A leucine in a loop, just past the end of a helix, is the landmark of this site on a DNA-binding transcriptional regulator from Lysobacter. Around it lie helices bearing both acidic and basic side chains. The binder was a nanobody, numbered here sequentially along its chain. Every structure and outcome below was computed, and none was measured.

Target: MKRRHTDDEVEDSIAQLARAMLGLRTTQAMQAFLVDLCTPAELEAMTDRWRVVPLVAEGVPYREIHDRTLVSVTTIGRVARTFERGAGGYAAALAGSQPVASRESAA

Starting nanobody: EVQLVESGGGLVQTGDSLRLSCAASGSSGIIFAMAWFRQAPGKQRELVARVGIFGLTTYADFAKVRFTISRDTAKQTVYLQMSSLRPEDTAVYYCAVALSGDAYWGQGTQVTVSS

The two are predicted to dock like this:
């Protein structure tokens, strides 16, 4: 299978950012990085999506997710589609979010 | 457990202003968003305005010009300033606050705008 140079460059760009994030060892350091990296609107969108993810994984109806999170149905639908057909990142983050001290470095 | 105390509703005339307030107490976690919704008779409940933890405000199209949402983080209180009220603004207005995994909804306050 052939891959275009553009696809490889996109993957490398994402990997560079991901490696920077993996170098942060505390929740405080990661929070500071996200605040520096993102606009308030970007942070709002990302934290809204993350709050929705566990409820989507549990199969909660969209109207109930909206009522419990105050996140728009449009955003909930996008999270659900990504959970079903995305890269698997949401599922991985859920597994890693268990309350275990050794996992604090990922935060 | 969060307790919501709404105030400021009532009967007014077209063109009047009202300020709704909603104080949240008893929170044991981060409040990610505070919002006002409304529900007119026979209609679905709809967002009026939302303010998030990062200060970003979101307004329904009907509210963009005439309404302003604000929050006082120290008092955990959200306000809705409504100006140039019209009969179509008649509804029960609900305060809502979102915490991790759940939200709390007020009992609603009636706003009635007569011509």
């Amino acid at each position: 299978m052939k891959r275009r140079h553009t696809d490889d460059e996109v993957e490398d760009s994402i990997a560079q950012l991901a490696r920077a994030m993996l170098g942060l060892r505390t929740t405080q350091a990661m929070q500071a990085f996200l605040v520096d990296l993102c606009t308030p609107a970007e942070l709002e969108a990302m934290t809204d999506r993350w709050r929705v993810v566990p409820l989507v994984a549990e199969g909660v109806p969209y109207r109930e997710i909206h009522d419990r999170t105050l996140v728009s149905v449009t955003t909930i639908g996008r999270v659900a589609r990504t959970f079903e057909r995305g890269a698997g990142g949401y599922a991985a983050a859920l597994a890693g979010s268990q309350p275990v001290a050794s996992r604090e470095s990922a935060a | 457990e969060v307790q919501l105390v709404e105030s400021g509703g009532g009967l007014v005339q077209t063109g009047d202003s009202l300020r709704l307030s909603c104080a949240a107490s008893g929170s044991s976690g981060i409040i990610f968003a505070m919002a006002w919704f409304r529900q007119a008779p026979g209609k679905q409940r709809e967002l009026v305005a939302r303010v998030g933890i990062f200060g970003l405000t979101t307004y329904a199209d009907f509210a963009k010009v005439r309404f302003t949402i604000s929050r006082d983080t120290a008092k955990q209180t959200v306000y809705l300033q409504m100006s140039s009220l019209r009969p179509e603004d008649t509804a029960v207005y609900y305060c809502a606050v979102a915490l991790s995994g759940d939200a709390y909804w007020g009992q609603g306050t009636q706003v009635t705008v007569s011509s």

At the start, the nanobody's F37, A96, A98, A103 and W105 surrounded that leucine, the target's L70. Its R45 formed a salt bridge with target D67, while CDR2 lay along the target's P40 to D48 stretch. Each design added mutations to the current lead, initially this starting sequence.

The first design combined A33I in CDR1 and V97T in CDR3, where both original residues only grazed target L70. It ranked far worse, with no reliable binding pose. A branched isoleucine may have crowded L70, but the two mutations could not be separated.

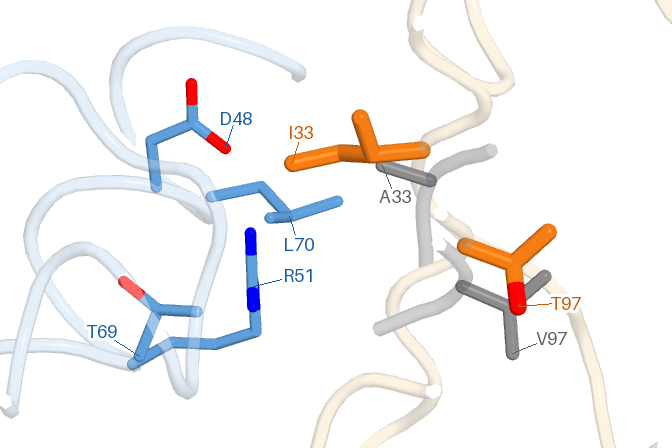
A33I and V97T near target R51, T69 and L70, with old side chains gray, new ones orange and target residues blue. Dashes in these pictures mark polar contacts in a single prediction; some don't hold up in repeat predictions, and the text doesn't count them.

Next came L56W, L99R and G101A. L56 in CDR2 had rested on target A41 and E44. In CDR3, L99 had brushed target R51 and R68, and G101 had made a backbone hydrogen bond to R68. This design scored below the current lead. W56 kept the same partners, A101 added contact with target L55, and R99 and S100 gained backbone hydrogen bonds to R51. Those gains don't explain the drop, though a new arginine near two target arginines may have been unfavorable.

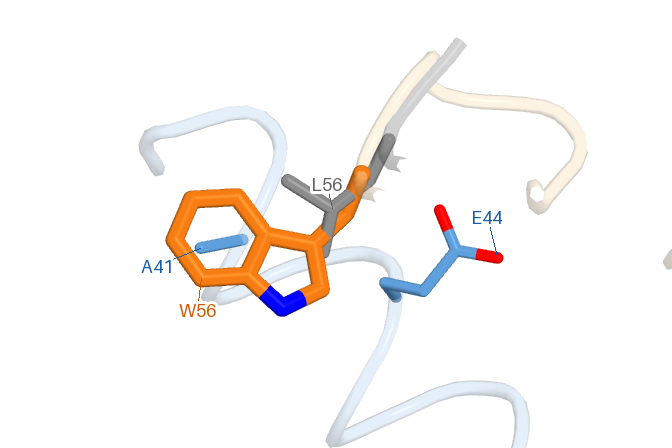
L56W beside target A41 and E44.

Another design paired L56W with F54L and D102W. F54 in CDR2 had covered target P40, L43, E44 and T47, and D102 in CDR3 had skimmed R68. The result ranked far worse and had no dependable pose. W56 had retained a pose in the previous design, so it was unlikely to be the whole cause.

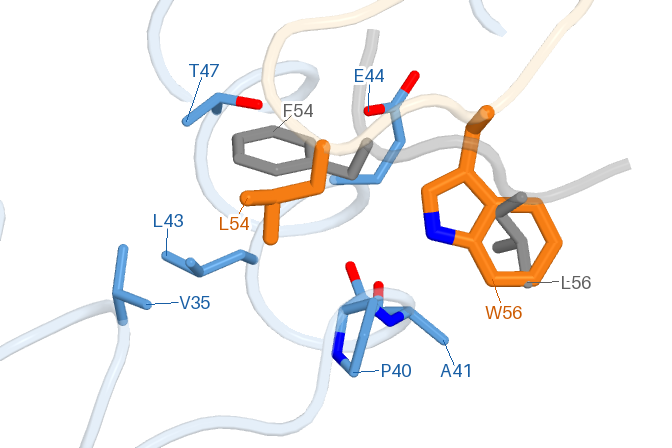
F54L and L56W near target P40, A41, L43, E44 and T47.

A33P, R50S and I53W followed. R50 in CDR2 had formed salt bridges with target E44 and D48 and a hydrogen bond to the L70 backbone, despite sitting near the like-charged R51. A33 and I53 had only lightly touched L70 and E44, respectively. Scoring far below the current lead, the design could not be placed with confidence. Serine lacks arginine's reach and charge, although the proline or tryptophan could also have contributed.

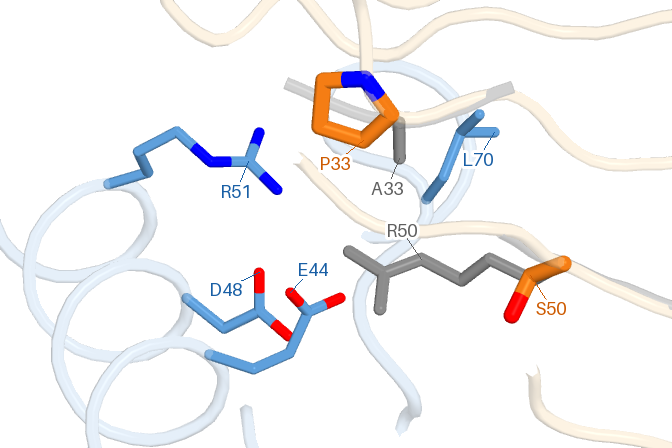
R50S and A33P, laid onto the lead's pose, near target E44, D48, R51 and L70.

F32L alone replaced the CDR1 ring that lay against target R51. It ranked far worse, and the pose became uncertain. Leucine may be a poor partner for arginine, offering neither a flat face nor a polar group.

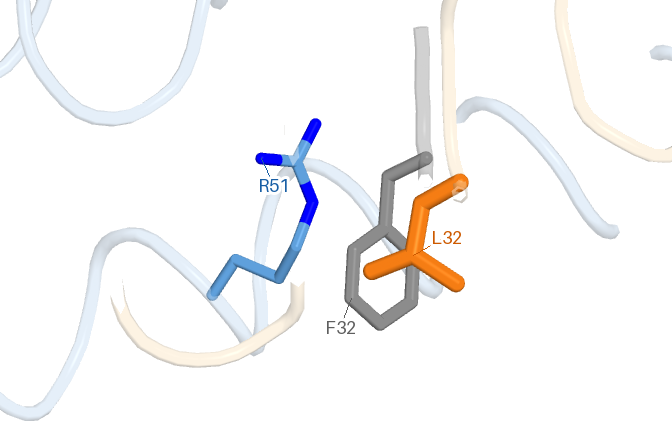
F32L next to target R51.

R50P with F54M changed both the salt-bridging arginine and the ring over target P40 and L43. The pair scored far below the current lead, without a convincing pose. Proline removes the charge and may distort the strand, so methionine's own effect stayed unknown.

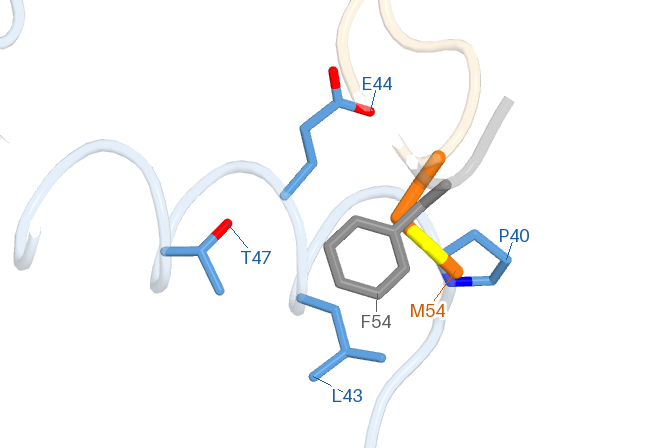
F54M against target P40, L43, E44 and T47.

Then F32Q was combined with A103G. F32 had contacted target R51, while A103 in CDR3 had leaned on R68 and L70 and shared a backbone hydrogen bond with R68. This design ranked better and became the current lead. Q32 still lay against R51, G103 kept the backbone bond, and A33 now sat against L70. Dropping the methyl may have let the nanobody settle closer, and glutamine may suit arginine, but neither mutation was tested alone.

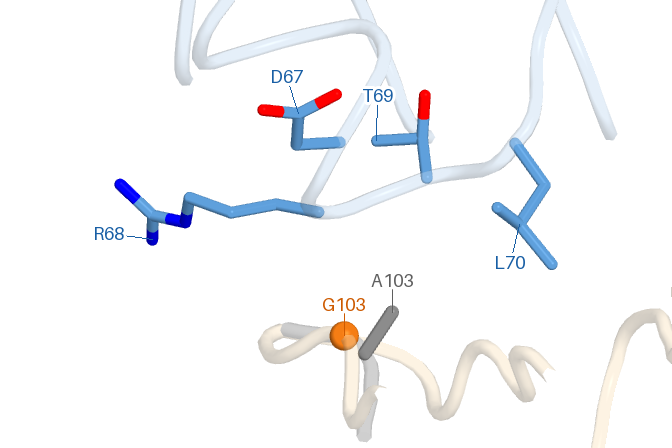
A103G beside target D67, R68, T69 and L70.

G103I put a branched side chain on the glycine that bonded to target R68. It scored far below the new lead, with no trustworthy pose. There was probably too little room where the two backbones met.

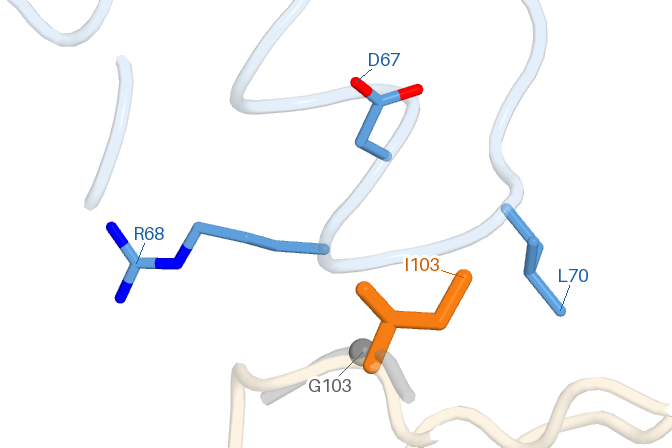
G103I near target D67, R68 and L70.

V97T returned alongside A98V, also in CDR3. V97 had grazed target L70, and A98 had nestled against T69 and L70. The design ranked worse. Both positions kept their partners and F54 gained a backbone hydrogen bond to E44, but the Q32–R51, A33–L70 and G101–R68 contacts disappeared. The bulkier valine may have nudged the target away. Since a pose survived with T97, A33I looked the likelier problem in the first design.

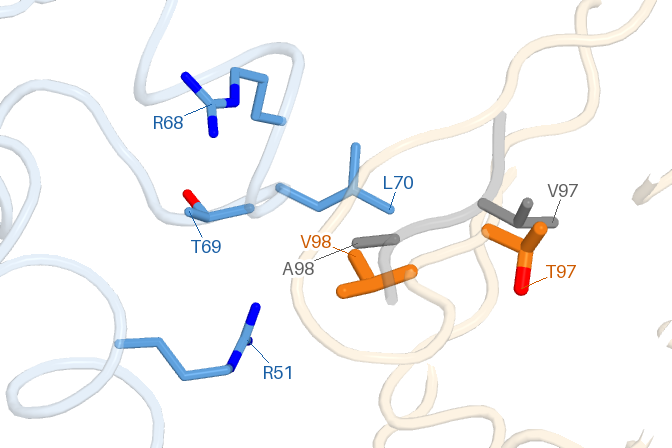
A98V and V97T near target R51, R68, T69 and L70.

G103Y tried an aromatic ring at the backbone contact with target R68. This ranked far worse, and no clear pose emerged. As with isoleucine, crowding was the likely reason.

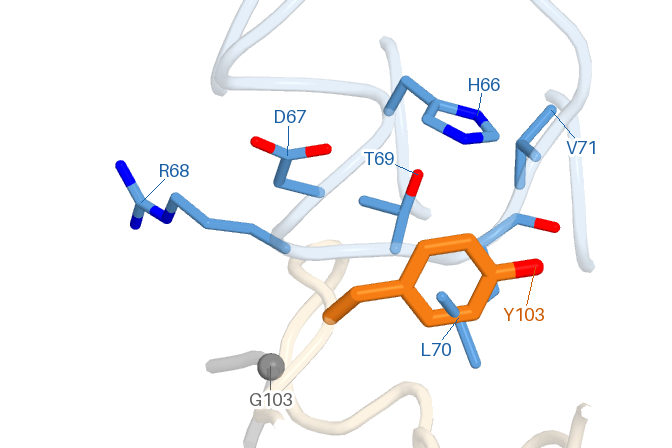
G103Y, laid onto the lead's pose, beside target residues H66 to V71.

In the next design, A33F and D102Q replaced the alanine against target L70 and the aspartate at the edge of R68. It scored far below the current lead and lacked a reliable pose. The ring may have overfilled the space beside L70, though glutamine's share was unresolved.

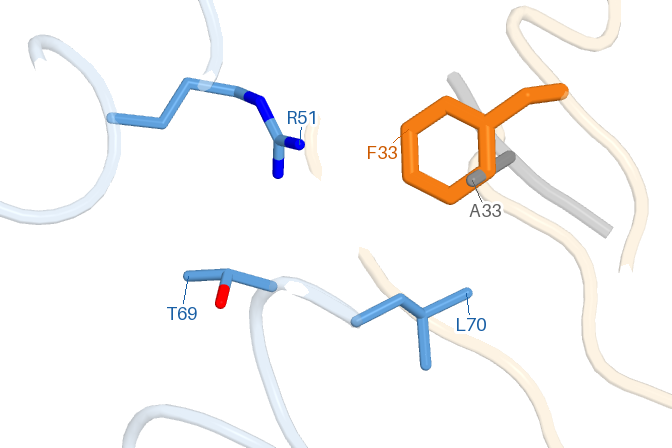
A33F near target R51, T69 and L70.

G52E and L99F changed two residues with only faint contacts, G52 in CDR2 to target E44 and L99 to R51 and R68. Together they ranked far worse, leaving the pose undetermined. A glutamate near the target's E44 and D48 would plausibly be repelled, but the phenylalanine could also have mattered.

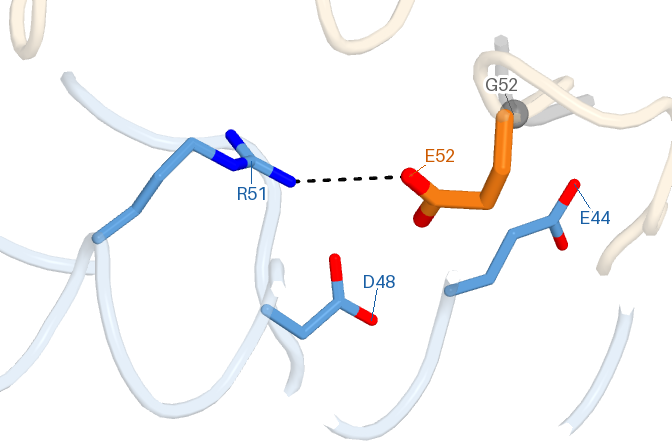
G52E near target E44, D48 and R51.

A33L, on its own, enlarged the alanine touching target L70. The design scored below the current lead. L33 still reached L70, but the Q32–R51, F37–L70 and A98–T69 contacts were lost. That suggested a larger residue here props the interface open, consistent with the other replacements at 33.

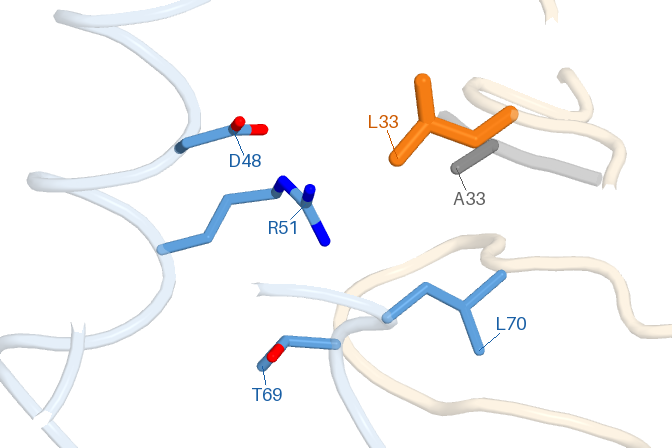
A33L beside target D48, R51, T69 and L70.

R50I and G52S altered the arginine bridging target E44 and D48 and the glycine just touching E44. The outcome ranked far worse, with no credible pose. Isoleucine cannot pair with acids, which probably mattered, although serine's effect was not isolated.

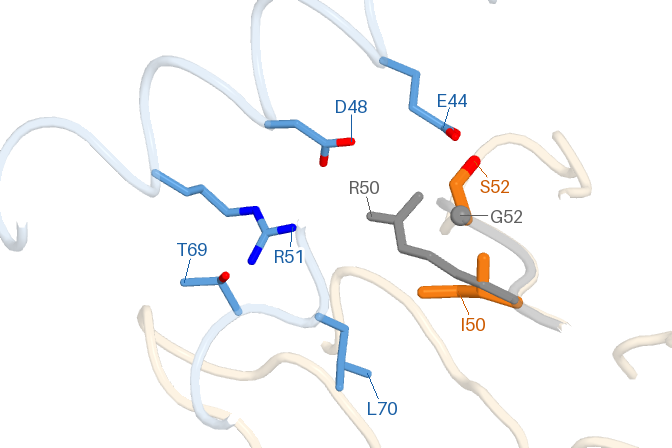
R50I and G52S, laid onto the lead's pose, near target E44, D48, R51 and L70.

A98R swapped the alanine against target T69 and L70 for a long, charged residue. It scored far below the current lead and gave no dependable pose. The spot was probably too tight, and nearby target R51 may have added repulsion.

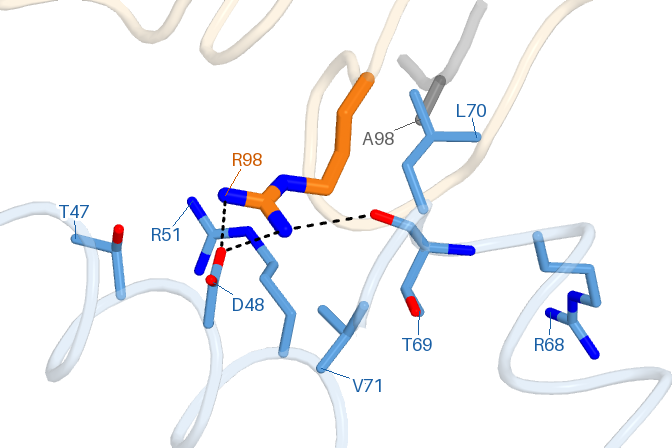
A98R among target D48, R51, T69 and L70.

F54L was tried again, now with L56V and D102T. F54 had spanned target P40, L43, E44 and T47, L56 had touched A41 and E44, and D102 had skimmed R68. This combination ranked better and took over as the current lead. L54 gave up T47, V56 added P40, and I53 and L54 gained backbone hydrogen bonds to E44, while T102 stayed peripheral. Smaller side chains may have let CDR2 approach the helix more closely. No single mutation could be credited, but L54 was evidently acceptable without the two tryptophans of its earlier design.

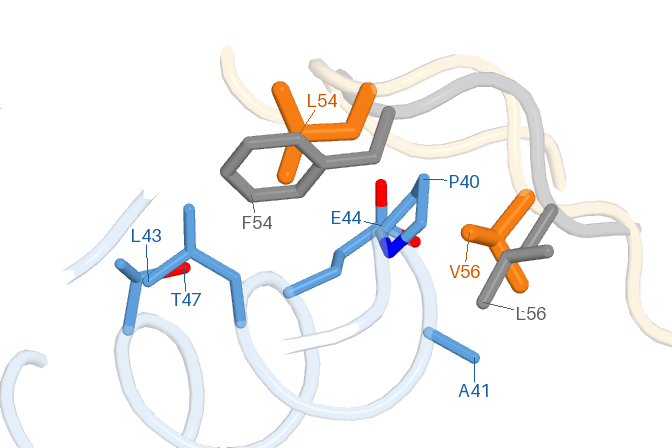
F54L and L56V against target P40, A41, L43, E44 and T47.

R50E with A98P changed the arginine paired with target E44 and D48 and the alanine against T69 and L70. The design ranked far worse and could not be placed reliably. Glutamate would face like charges, and proline may have bent the base of CDR3.

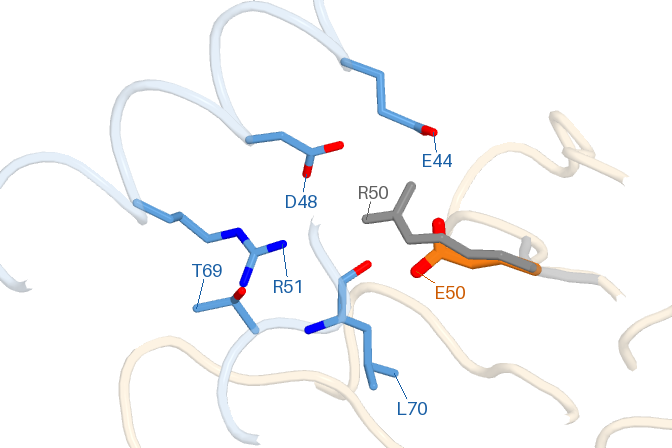
R50E, laid onto the lead's pose, near target E44, D48, R51 and L70.

R50F replaced the same salt-bridging arginine with nothing else changed. It scored far below the current lead, again without a clear pose. Losing R50 was therefore enough in this case, presumably because a ring supplies neither the charge for D48 nor the hydrogen bond to L70.

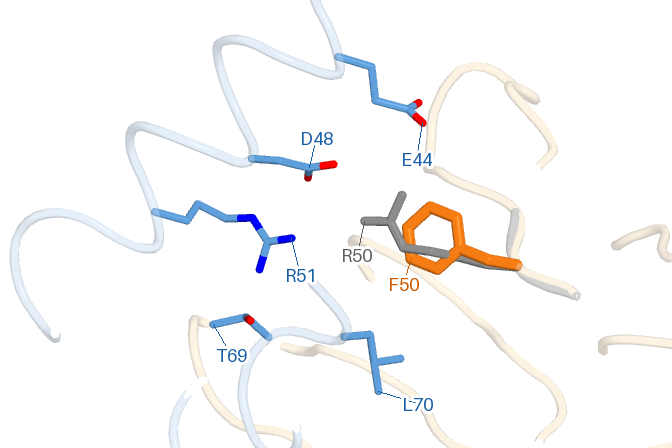
R50F, laid onto the lead's pose, near target E44, D48, R51 and L70.

G101I added a side chain to the CDR3 glycine whose backbone bonded to target R68. The design ranked better and became the current lead. I101 kept that bond and settled against target R51, L55 and T69. Backbone hydrogen bonds appeared from nanobody G55 and V56 to E44 and from S100 to R51, although R50 lost its salt bridge with E44. Isoleucine probably filled an open, partly nonpolar patch. Alanine had also reached L55 earlier, but its companion mutations obscured its effect.

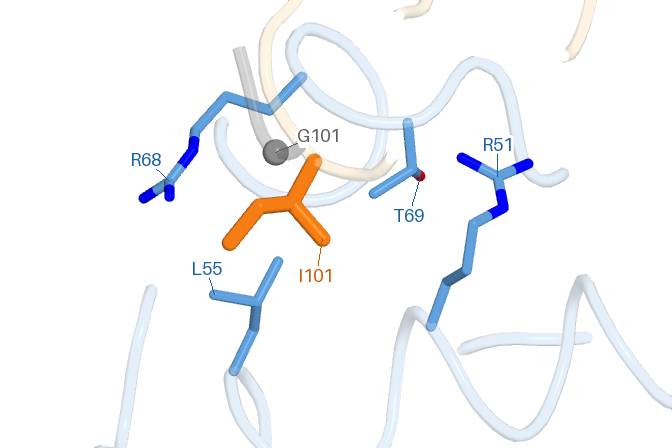
G101I against target R51, L55, R68 and T69.

That design was the best overall, carrying F32Q, F54L, L56V, G101I, D102T and A103G. It ranked far better than the start, with a confidently predicted interface in which T102 also shared a backbone hydrogen bond with target R68.

Final nanobody: EVQLVESGGGLVQTGDSLRLSCAASGSSGIIQAMAWFRQAPGKQRELVARVGILGVTTYADFAKVRFTISRDTAKQTVYLQMSSLRPEDTAVYYCAVALSITGYWGQGTQVTVSS

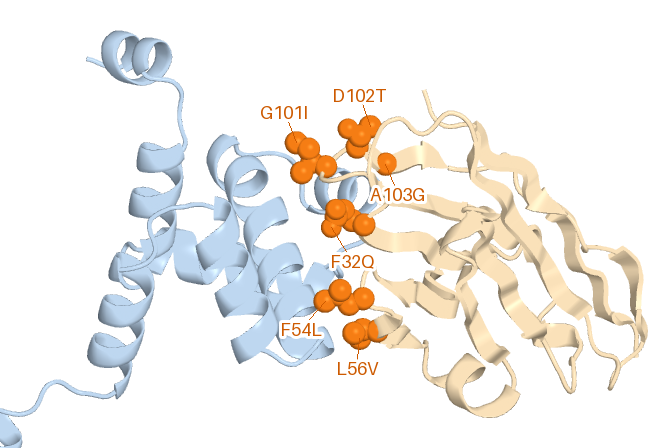
The final complex, with the target pale blue, the nanobody pale orange and side chains that differ from the start as orange spheres.

For this target, the predictions favor a close fit around L70, with alanines at nanobody positions 33, 96 and 98, glycine at 103, and the framework's F37 and W105 completing the pocket. They favor arginine at 50 for target D48 and the L70 backbone, while R45, never varied, pairs with D67. Isoleucine at 101 suits the patch formed by target R51, L55 and T69. With less certainty, since they arrived with other mutations, they favor glutamine at 32 against R51 and modest aliphatic residues at 54 and 56, with the CDR2 backbone bonding to E44. They disfavor added bulk at 33, 98 or 103, leucine at 32, replacement of R50 and, more tentatively, any side chain at 52.